# Nanobody variants against a cysteine desulfurase

The target was a cysteine desulfurase from Actinomycetota, possibly a single domain of it.

Target sequence: MIELDCRDLPCPRPIIELAKALPGVAVGDLLAVVARDPAARHDVPAWCRMRGQEYVGEERADDGAPRYVVRRLT

Starting nanobody, numbered sequentially like the target: QVQLVESGGGLVQAGGSLRLSCAASGFISSIYFYAWFRRAPGKEREFVAAIDLDEGLTFYTDSVKGRFTISRDHAKNTVSLQMNSLRPEDTAVYYCATELRGENHNYWGQGTRVTVSA

Computed backbone of the complex, before any changes:
């Protein structure tokens, strides 16, 4: 699983990085974004709805930072 | 350092349109993206739209998709937000934001007020 380290990046950087990385992930495969900015909790699912991708859920990275998991559908 | 100045806000009836502009000055050669945020009374600031300068990808929050269009004028170092089919819930102060490449810090304008009446 590809994981993007956006821990120190404020909104909207995590979404921009997600969008740029997604083409490098095969359709059906997972991509994770680790982000500390609280806005990402809302923004990642919203981005998925806008772009037709699956928001899988929120996890915790090894250091406790929020980790948002997305599946590429298109 | 970068300075951002928003303009174009005002009062408009529901269903109407407004075009916001944001002019950037200072050390603008390293700008990575432009974004618009808004803050409604009593609410937290929320992301509205963004455009990245590498690939020109555009991003929109769900509630404005199909109604708002972000665009950039490379020659004038400005970004615009065309807001169509405005609704009372679009009422907010709109802020332009940017980030310089290599930084993890946003620069913010002072905002421009948009009021949409029924």
């Amino acid at each position: 699983m590809i994981e993007l380290d956006c821990r120190d990046l404020p909104c909207p950087r995590p979404i921009i990085e997600l969008a740029k990385a997604l083409p490098g992930v095969a359709v059906g495969d997972l991509l994770a974004v680790v982000a500390r900015d609280p806005a990402a909790r809302h923004d990642v699912p919203a981005w998925c709805r806008m772009r037709g991708q699956e928001y899988v859920g929120e996890e915790r990275a090894d250091d406790g930072a929020p980790r948002y998991v997305v599946r590429r559908l298109t | 350092q970068v300075q951002l100045v928003e303009s174009g806000g005002g009062l408009v009836q529901a269903g109407g349109s407004l075009r916001l502009s944001c002019a950037a000055s200072g050390f603008i050669s390293s700008i990575y993206f432009y974004a618009w945020f808004r803050r409604a009374p009593g609410k937290e600031r929320e992301f509205v739209a963004a455009i990245d300068l590498d690939e020109g990808l555009t991003f929109y929050t769900d509630s404005v998709k199909g109604r708002f269009t972000i665009s950039r004028d490379h020659a004038k170092n400005t970004v615009s937000l065309q807001m169509n089919s405005l609704r009372p819930e679009d009422t907010a102060v709109y802020y332009c934001a940017t980030e310089l490449r290599g930084e993890n810090h946003n620069y913010w304008g002072q905002g421009t007020r948009v009021t949409v009446s029924a």

Every structure and outcome here came from a model's prediction, and none was measured in an experiment.

## Step 1: F33Y

In the F33Y variant, the predicted interaction with the target was strengthened. Binder F33, in CDR1, lay against target P12 and I16, and tyrosine kept both partners. The substitution preserved an aromatic ring on this nonpolar patch and added a hydroxyl, but no new contact explained the gain. F33Y became the running best.

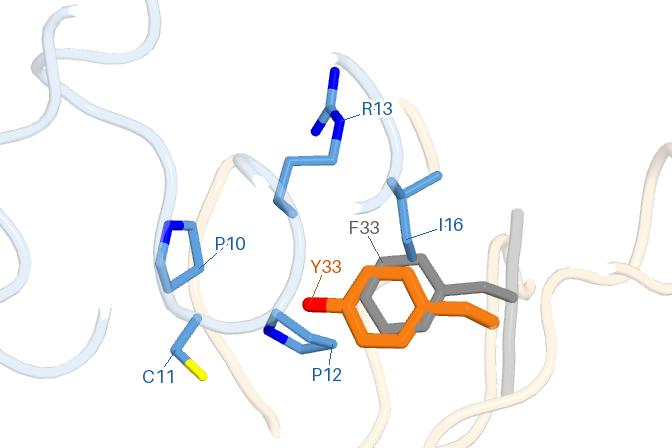
F33Y, with the old side chain in gray, the new one in orange, and target P10, C11, P12, R13 and I16 in blue. In every panel, a dashed line is a polar contact in that particular model; only those that persist from model to model count as bonds in the text.

## Step 2: N104M

With N104M, the complex was expected to form about as readily as before. In CDR3, binder N104 rested on target L9, whereas methionine only grazed D8, L9 and P10. Nearby, binder N106 gained a hydrogen bond to the backbone of target C11. The more hydrophobic side chain apparently found no snug place on this loop, and the running best stayed as it was.

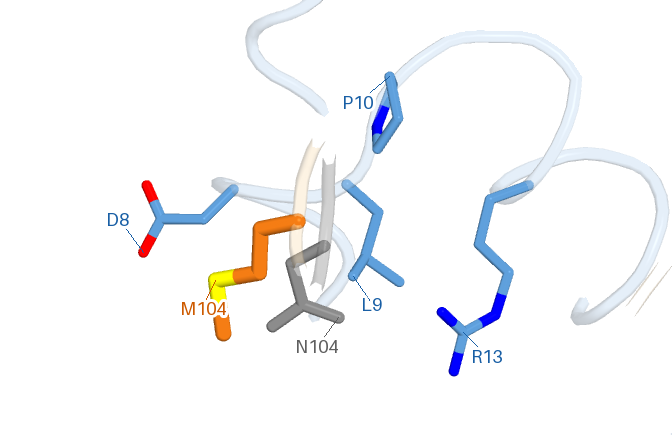
N104M beside target D8, L9, P10 and R13.

## Step 3: N106Y

Modelled engagement of the target waned with N106Y. The binder's asparagine, in CDR3, had sat against target P10, and the variant could not be placed on the target with confidence. A large ring may have been awkward so near the target loop, though there were no reliable new contacts to confirm that. The substitution was dropped.

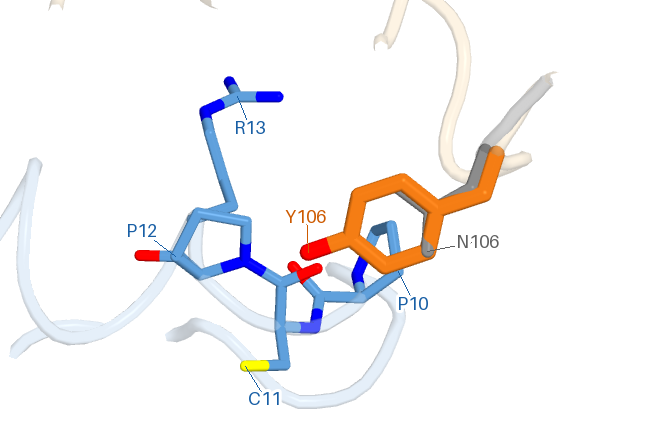
N106Y laid onto the earlier design's pose, near target P10, C11, P12 and R13.

## Step 4: D52I

The predicted interface for D52I was far worse than that of the running best. Binder D52, in CDR2, had formed a salt bridge with target K20, and the isoleucine variant had no dependable binding position. Isoleucine cannot pair with a lysine's positive charge, so losing the acid was a likely cause. D52 was retained.

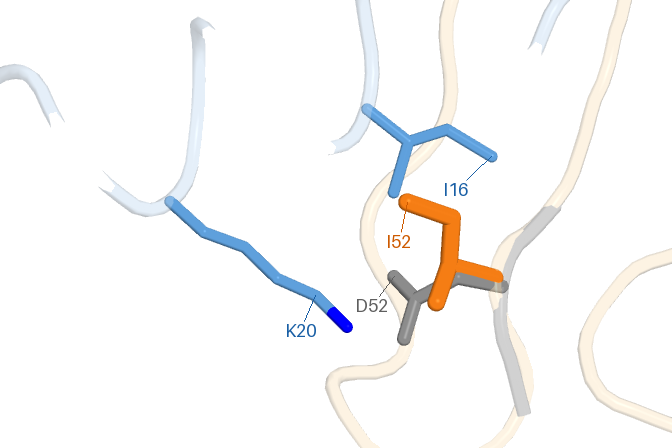
D52I overlaid on the earlier design's pose, with target I16 and K20.

## Step 5: H105N

Per the model, H105N probably impaired recognition of the target. Binder H105, in CDR3, only brushed target P10, and asparagine made no lasting contact. Elsewhere, binder N106 came away from P10, binder D62 met target H42, and binder R101 ended up near the similarly charged target K20. Histidine may have helped to position CDR3 despite touching so little, and it was kept.

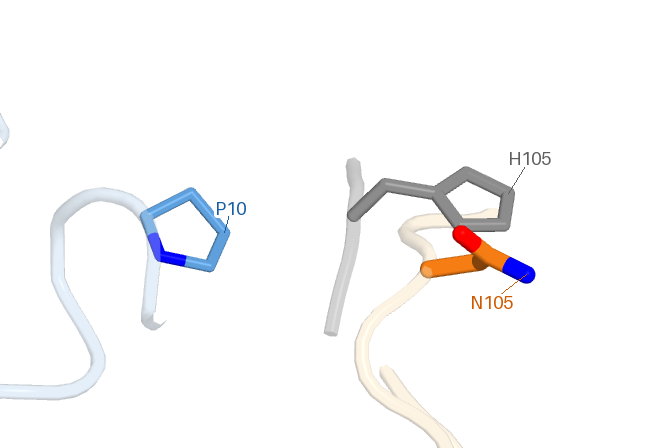
H105N next to target P10.

## Step 6: T58A

In the T58A variant, the computed interaction was weakened. Binder T58, in CDR2, shared a backbone hydrogen bond with target R51. With alanine, that bond gave way to a faint touch on target M50, and binder F47 lost contact with target I15. Threonine's branched side chain may have supported a useful local backbone shape. The running best was unchanged.

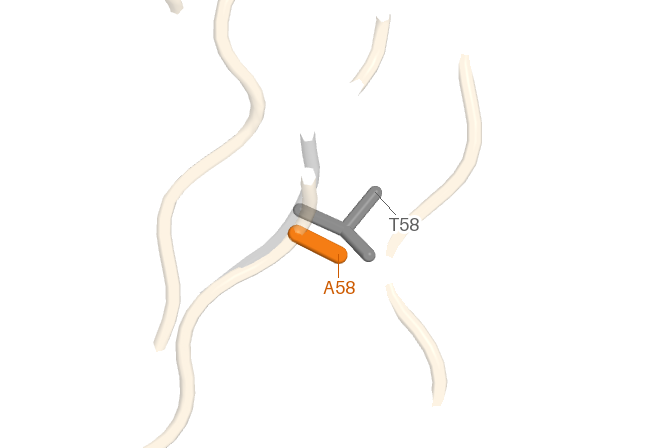
T58A, with no target residue close enough to be drawn.

## Step 7: N104D

With N104D, the complex was predicted to form less readily. The binder's contact with target L9 was replaced by glancing ones with D8 and P10, and binder N106 no longer rested on P10. Methionine had also loosened the L9 contact without a penalty, so a negative charge near target D8 was the more plausible problem. N104 stayed.

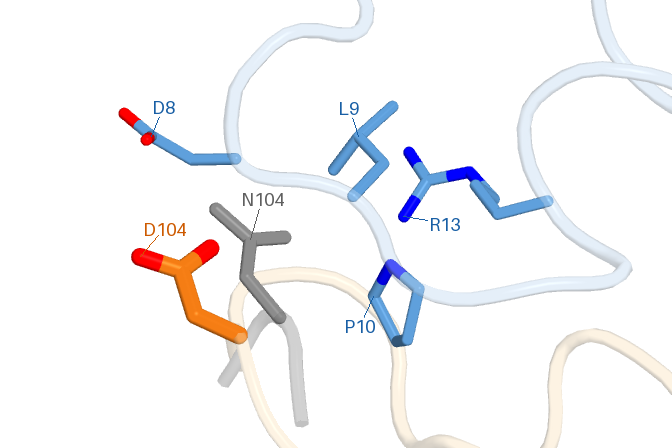
N104D beside target D8, L9, P10 and R13.

## Step 8: A50M

Predicted engagement of the target declined with A50M. The small CDR2 alanine sat on target P12, while methionine reached to I16 instead. Binder Y32 also gained contact with I16, and binder F59 left it and picked up target D43 and A46. Binder F47 lost target I15, and the salt bridge from binder D52 to target K20 disappeared. The extra bulk seemed to displace its neighbours, and the substitution was not carried forward.

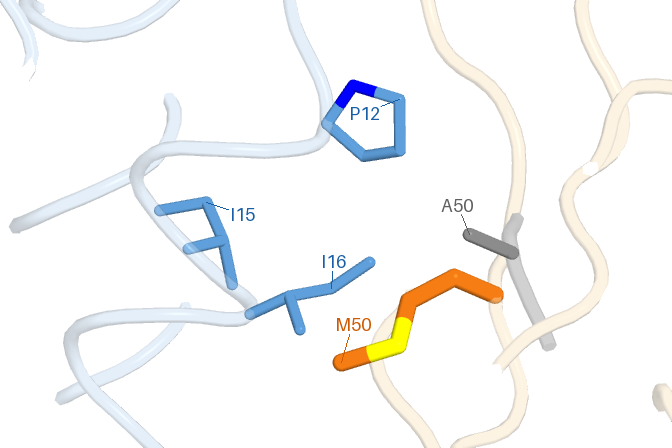
A50M among target P12, I15 and I16.

## Step 9: A50W/N106W

The modelled interface for A50W/N106W was far poorer than that of the running best. Binder A50 and N106 had touched target P12 and P10, respectively, and with two tryptophans no convincing complex emerged. Crowding would fit the earlier results at both positions, but the blame could not be divided between them. Neither was kept.

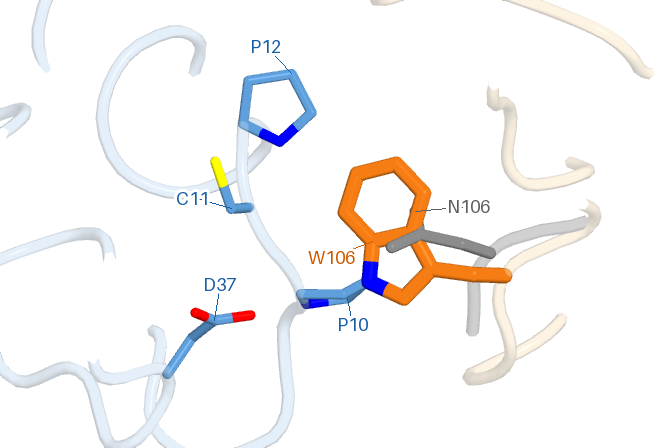
N106W laid onto the earlier design's pose, with target P10, C11, P12 and D37.

## Step 10: S29D/E99D

According to the model, S29D/E99D probably hindered recognition. Binder S29, in CDR1, had no stable target contact, while E99, in CDR3, formed a salt bridge with target R13. The variant's placement was uncertain. Aspartate keeps glutamate's charge on a shorter arm and may have held it in a poor spot, but neither substitution was tested alone. The pair was set aside.

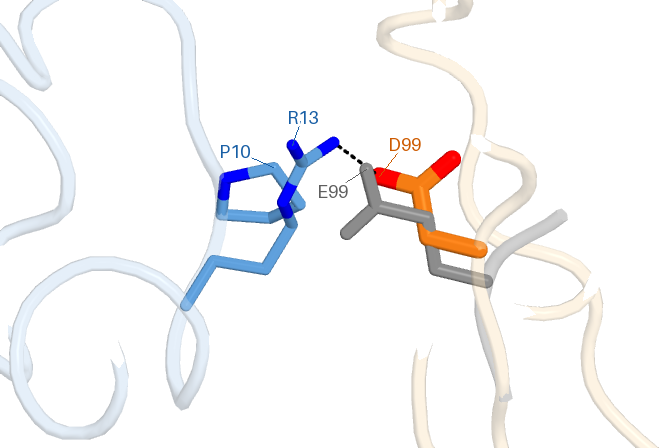
E99D near target P10 and R13.

## Step 11: T58Y

In the T58Y variant, the interaction was predicted to weaken. As with alanine, the binder lost its backbone hydrogen bond with target R51, and the new residue merely skimmed target M50. A small and a large replacement had now behaved alike, suggesting that threonine's particular shape mattered more than size. T58 remained.

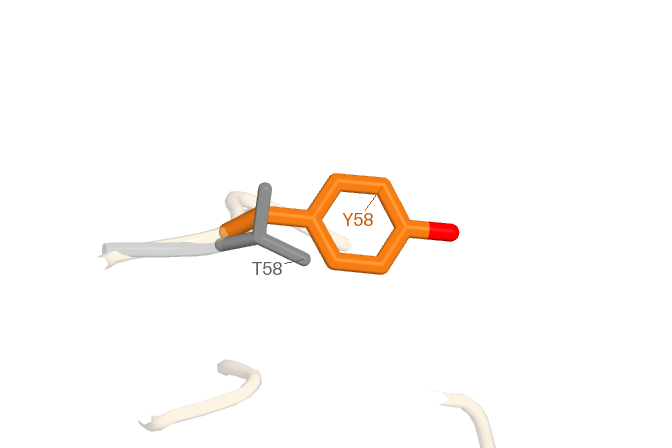
T58Y, with no target residue near enough to appear.

## Step 12: Y32S/Y33F

With Y32S/Y33F, the complex was expected to form about as readily as with the running best. Binder Y32, in CDR1, had leaned on target R13 and hydrogen-bonded to E17, and serine did neither. Phenylalanine at binder position 33 still covered target P12 and I16. Binder N106 traded its contact with target P10 for a hydrogen bond to the C11 backbone. Y32 thus looked dispensable in this setting, but the pair offered no advantage and was not adopted.

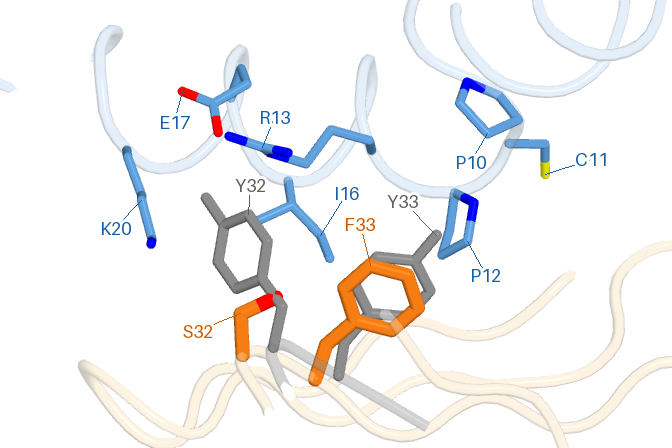
Y32S and Y33F, with target P10, C11, P12, R13, I16, E17 and K20.

## Step 13: D52E

Computed engagement of the target intensified greatly with D52E. Glutamate kept the salt bridge to target K20 and also settled against I16 and K20. Binder Y32 gained contact with the same two residues. The gain came even though binder F37 lost target P12, binder N106 lost target P10, and the positive binder R101 lay near K20.

One extra methylene probably let the acid reach the lysine's charge while lying along the target helix. D52E joined F33Y in the running best.

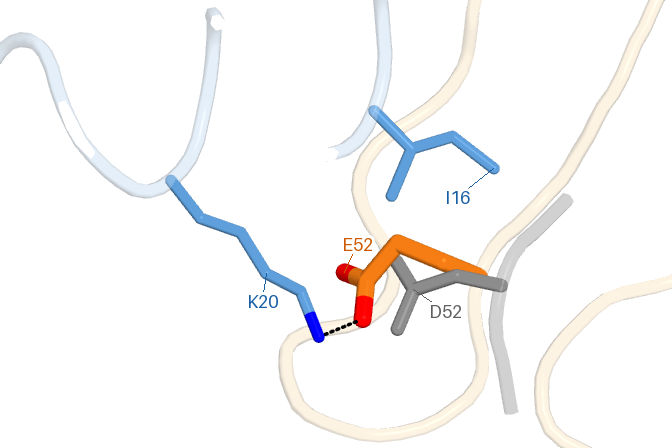
D52E with target I16 and K20.

## Step 14: S29D/E99G

The predicted interface for S29D/E99G was better than that of the running best. Binder position 29 made no steady contact before or after, and glycine gave up both E99's packing and its salt bridge with target R13. The contacts therefore did not explain the improvement.

Glycine may have freed space or relaxed CDR3, or D29 may have acted at a distance. Step 10 also included S29D but preceded D52E, so it offered no clean comparison. Both substitutions were carried forward.

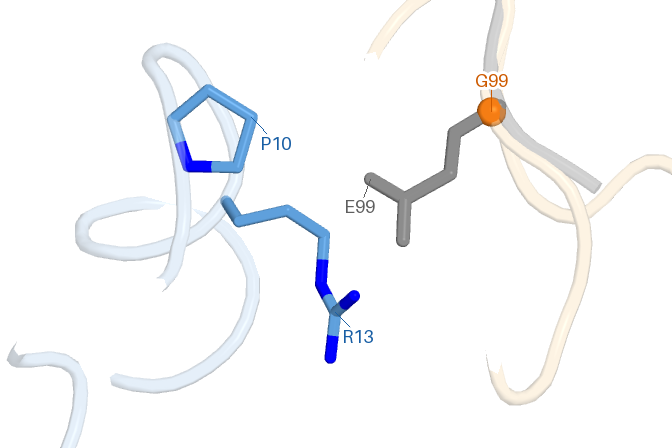
E99G near target P10 and R13.

## Step 15: Y33F/N106Y

Per the model, Y33F/N106Y probably impaired recognition. Either ring at binder position 33 touched target P12, R13 and I16. Binder N106 had rested on target P10 and hydrogen-bonded to the C11 backbone. Tyrosine bonded to the P10 backbone instead and spread across P10, P12 and R13. That broader contact did not make a better design, in line with the preferences for Y33 and N106 in steps 1 and 3. The pair was dropped.

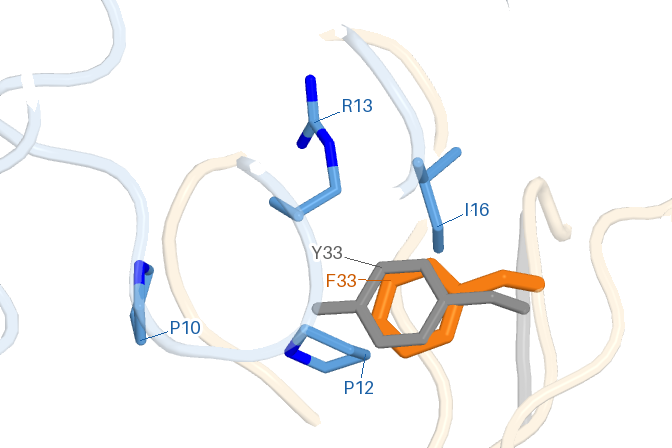
Y33F among target P10, P12, R13 and I16.

## Step 16: Y32L/F59W

In the Y32L/F59W variant, the modelled interaction was greatly weakened. Binder Y32 had lain against target R13, I16 and K20, with hydrogen bonds to E17 and K20, and leucine kept only the R13 contact. In CDR2, binder F59 had nestled among target I15, I16, A19 and W47. Tryptophan lost A19 and added target P12 and M50, while binder F47 parted from I15.

The tolerance of Y32S in step 12 cast some suspicion on the larger ring, but Y32 had gained contacts since then, so either substitution could have been responsible. Neither was adopted.

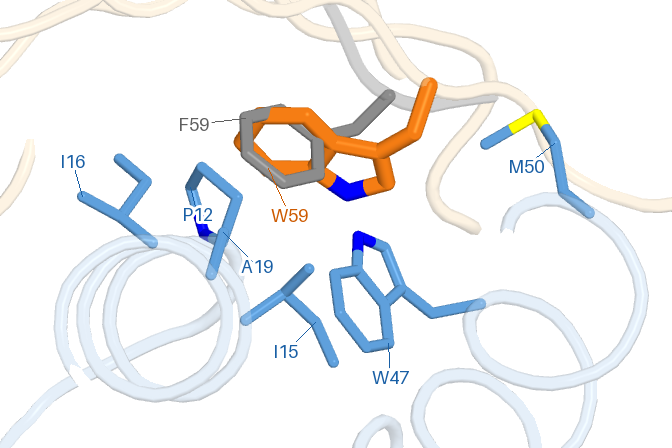
F59W with target P12, I15, I16, A19, W47 and M50.

## Step 17: E52F

With E52F, the complex was predicted to form far less readily. Binder E52 had provided packing on target I16 and K20 as well as the salt bridge, and the phenylalanine variant could not be positioned reliably. As with isoleucine, hydrophobic bulk seemed a poor replacement for a charge facing the lysine. E52 stayed.

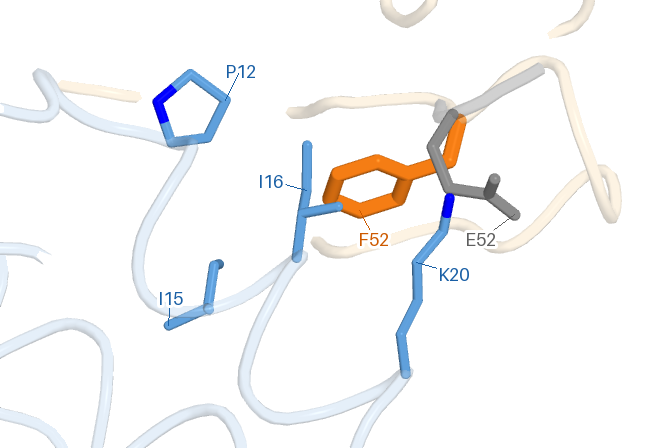
E52F laid onto the earlier design's pose, near target P12, I15, I16 and K20.

## Step 18: D54N/N106F

Predicted engagement of the target fell sharply with D54N/N106F. Binder D54, in CDR2, had touched target K20 and formed another salt bridge with it, while binder N106 held target P10 and the C11 backbone. The variant gave no trustworthy binding arrangement. Asparagine lacks aspartate's charge and phenylalanine lacks asparagine's hydrogen-bonding amide, so either loss could have mattered. The running best was retained.

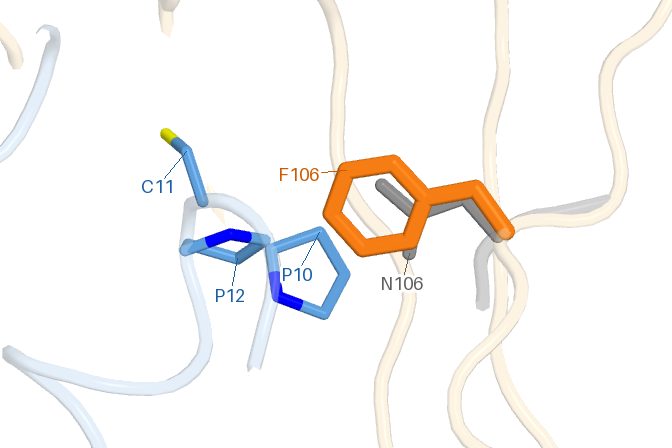
N106F overlaid on the earlier design's pose, with target P10, C11 and P12.

## Step 19: E52A

The computed interface for E52A was far worse than that of the running best. Alanine still touched target I16 but lost both the packing and the salt bridge with K20. Since so small a residue was unlikely to crowd the site, the missing charge best explained why alanine, isoleucine and phenylalanine all fared poorly. The binder kept E52.

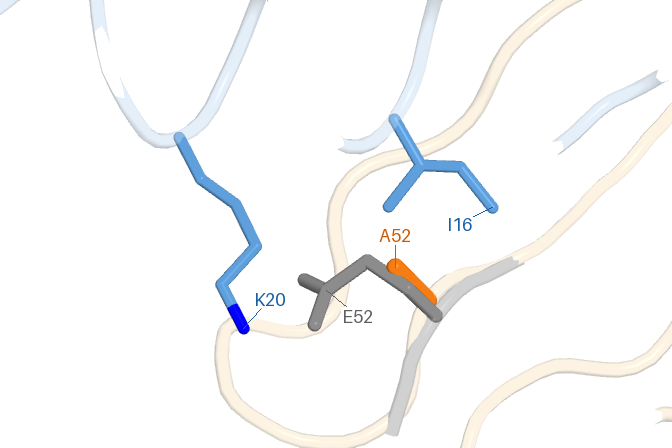
E52A with target I16 and K20.

## The overall best: S29D/F33Y/D52E/E99G

The best design combined the substitutions from steps 1, 13 and 14. In the predictions it ranked far above the start, and its interface was modelled with confidence.

Final sequence: QVQLVESGGGLVQAGGSLRLSCAASGFIDSIYYYAWFRRAPGKEREFVAAIELDEGLTFYTDSVKGRFTISRDHAKNTVSLQMNSLRPEDTAVYYCATGLRGENHNYWGQGTRVTVSA

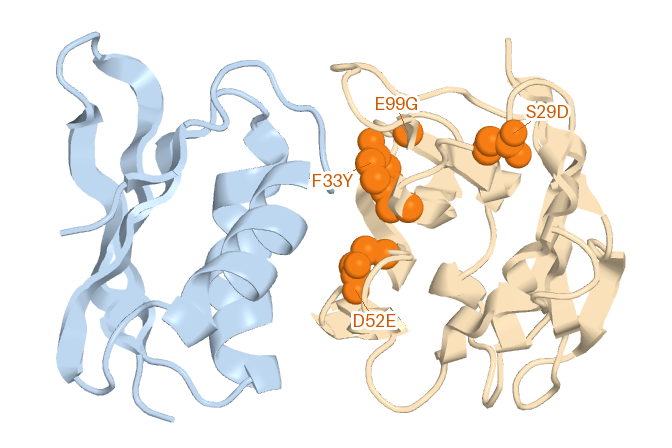
The whole final complex, with the target in pale blue, the binder in pale orange and the side chains that differ from the start as orange spheres.

## What this target wants from a binder

The predictions most clearly favored negative charge facing target K20. Binder position 52 needed an acid, with glutamate well ahead of aspartate. Binder D54 paired with the same lysine, though it was never changed alone. Not every salt bridge was needed: the best design had glycine at 99, introduced together with D29, and did without that position's bridge to target R13.

They also favored aromatic rings over the nonpolar surface formed by target P12, I15, I16, A19 and W47. Binder Y33, F47 and F59 covered it, with tyrosine preferred to phenylalanine at 33 and a small alanine at 50. Binder Y32 added hydrogen bonds to target E17 and K20, although an earlier design tolerated its loss. In the framework, the untested binder residues Y60 and K65 touched target M50, and D62 paired with target R49.

Along the target loop from L9 to C11, the predictions supported a compact, polar asparagine at binder position 106, histidine at 105 and an uncharged residue at 104. In CDR2, they preferred threonine at 58. They argued against nonpolar residues at 52, bulk at 50, aromatic rings at 106, an acid at 104 and the Y32L/F59W pair.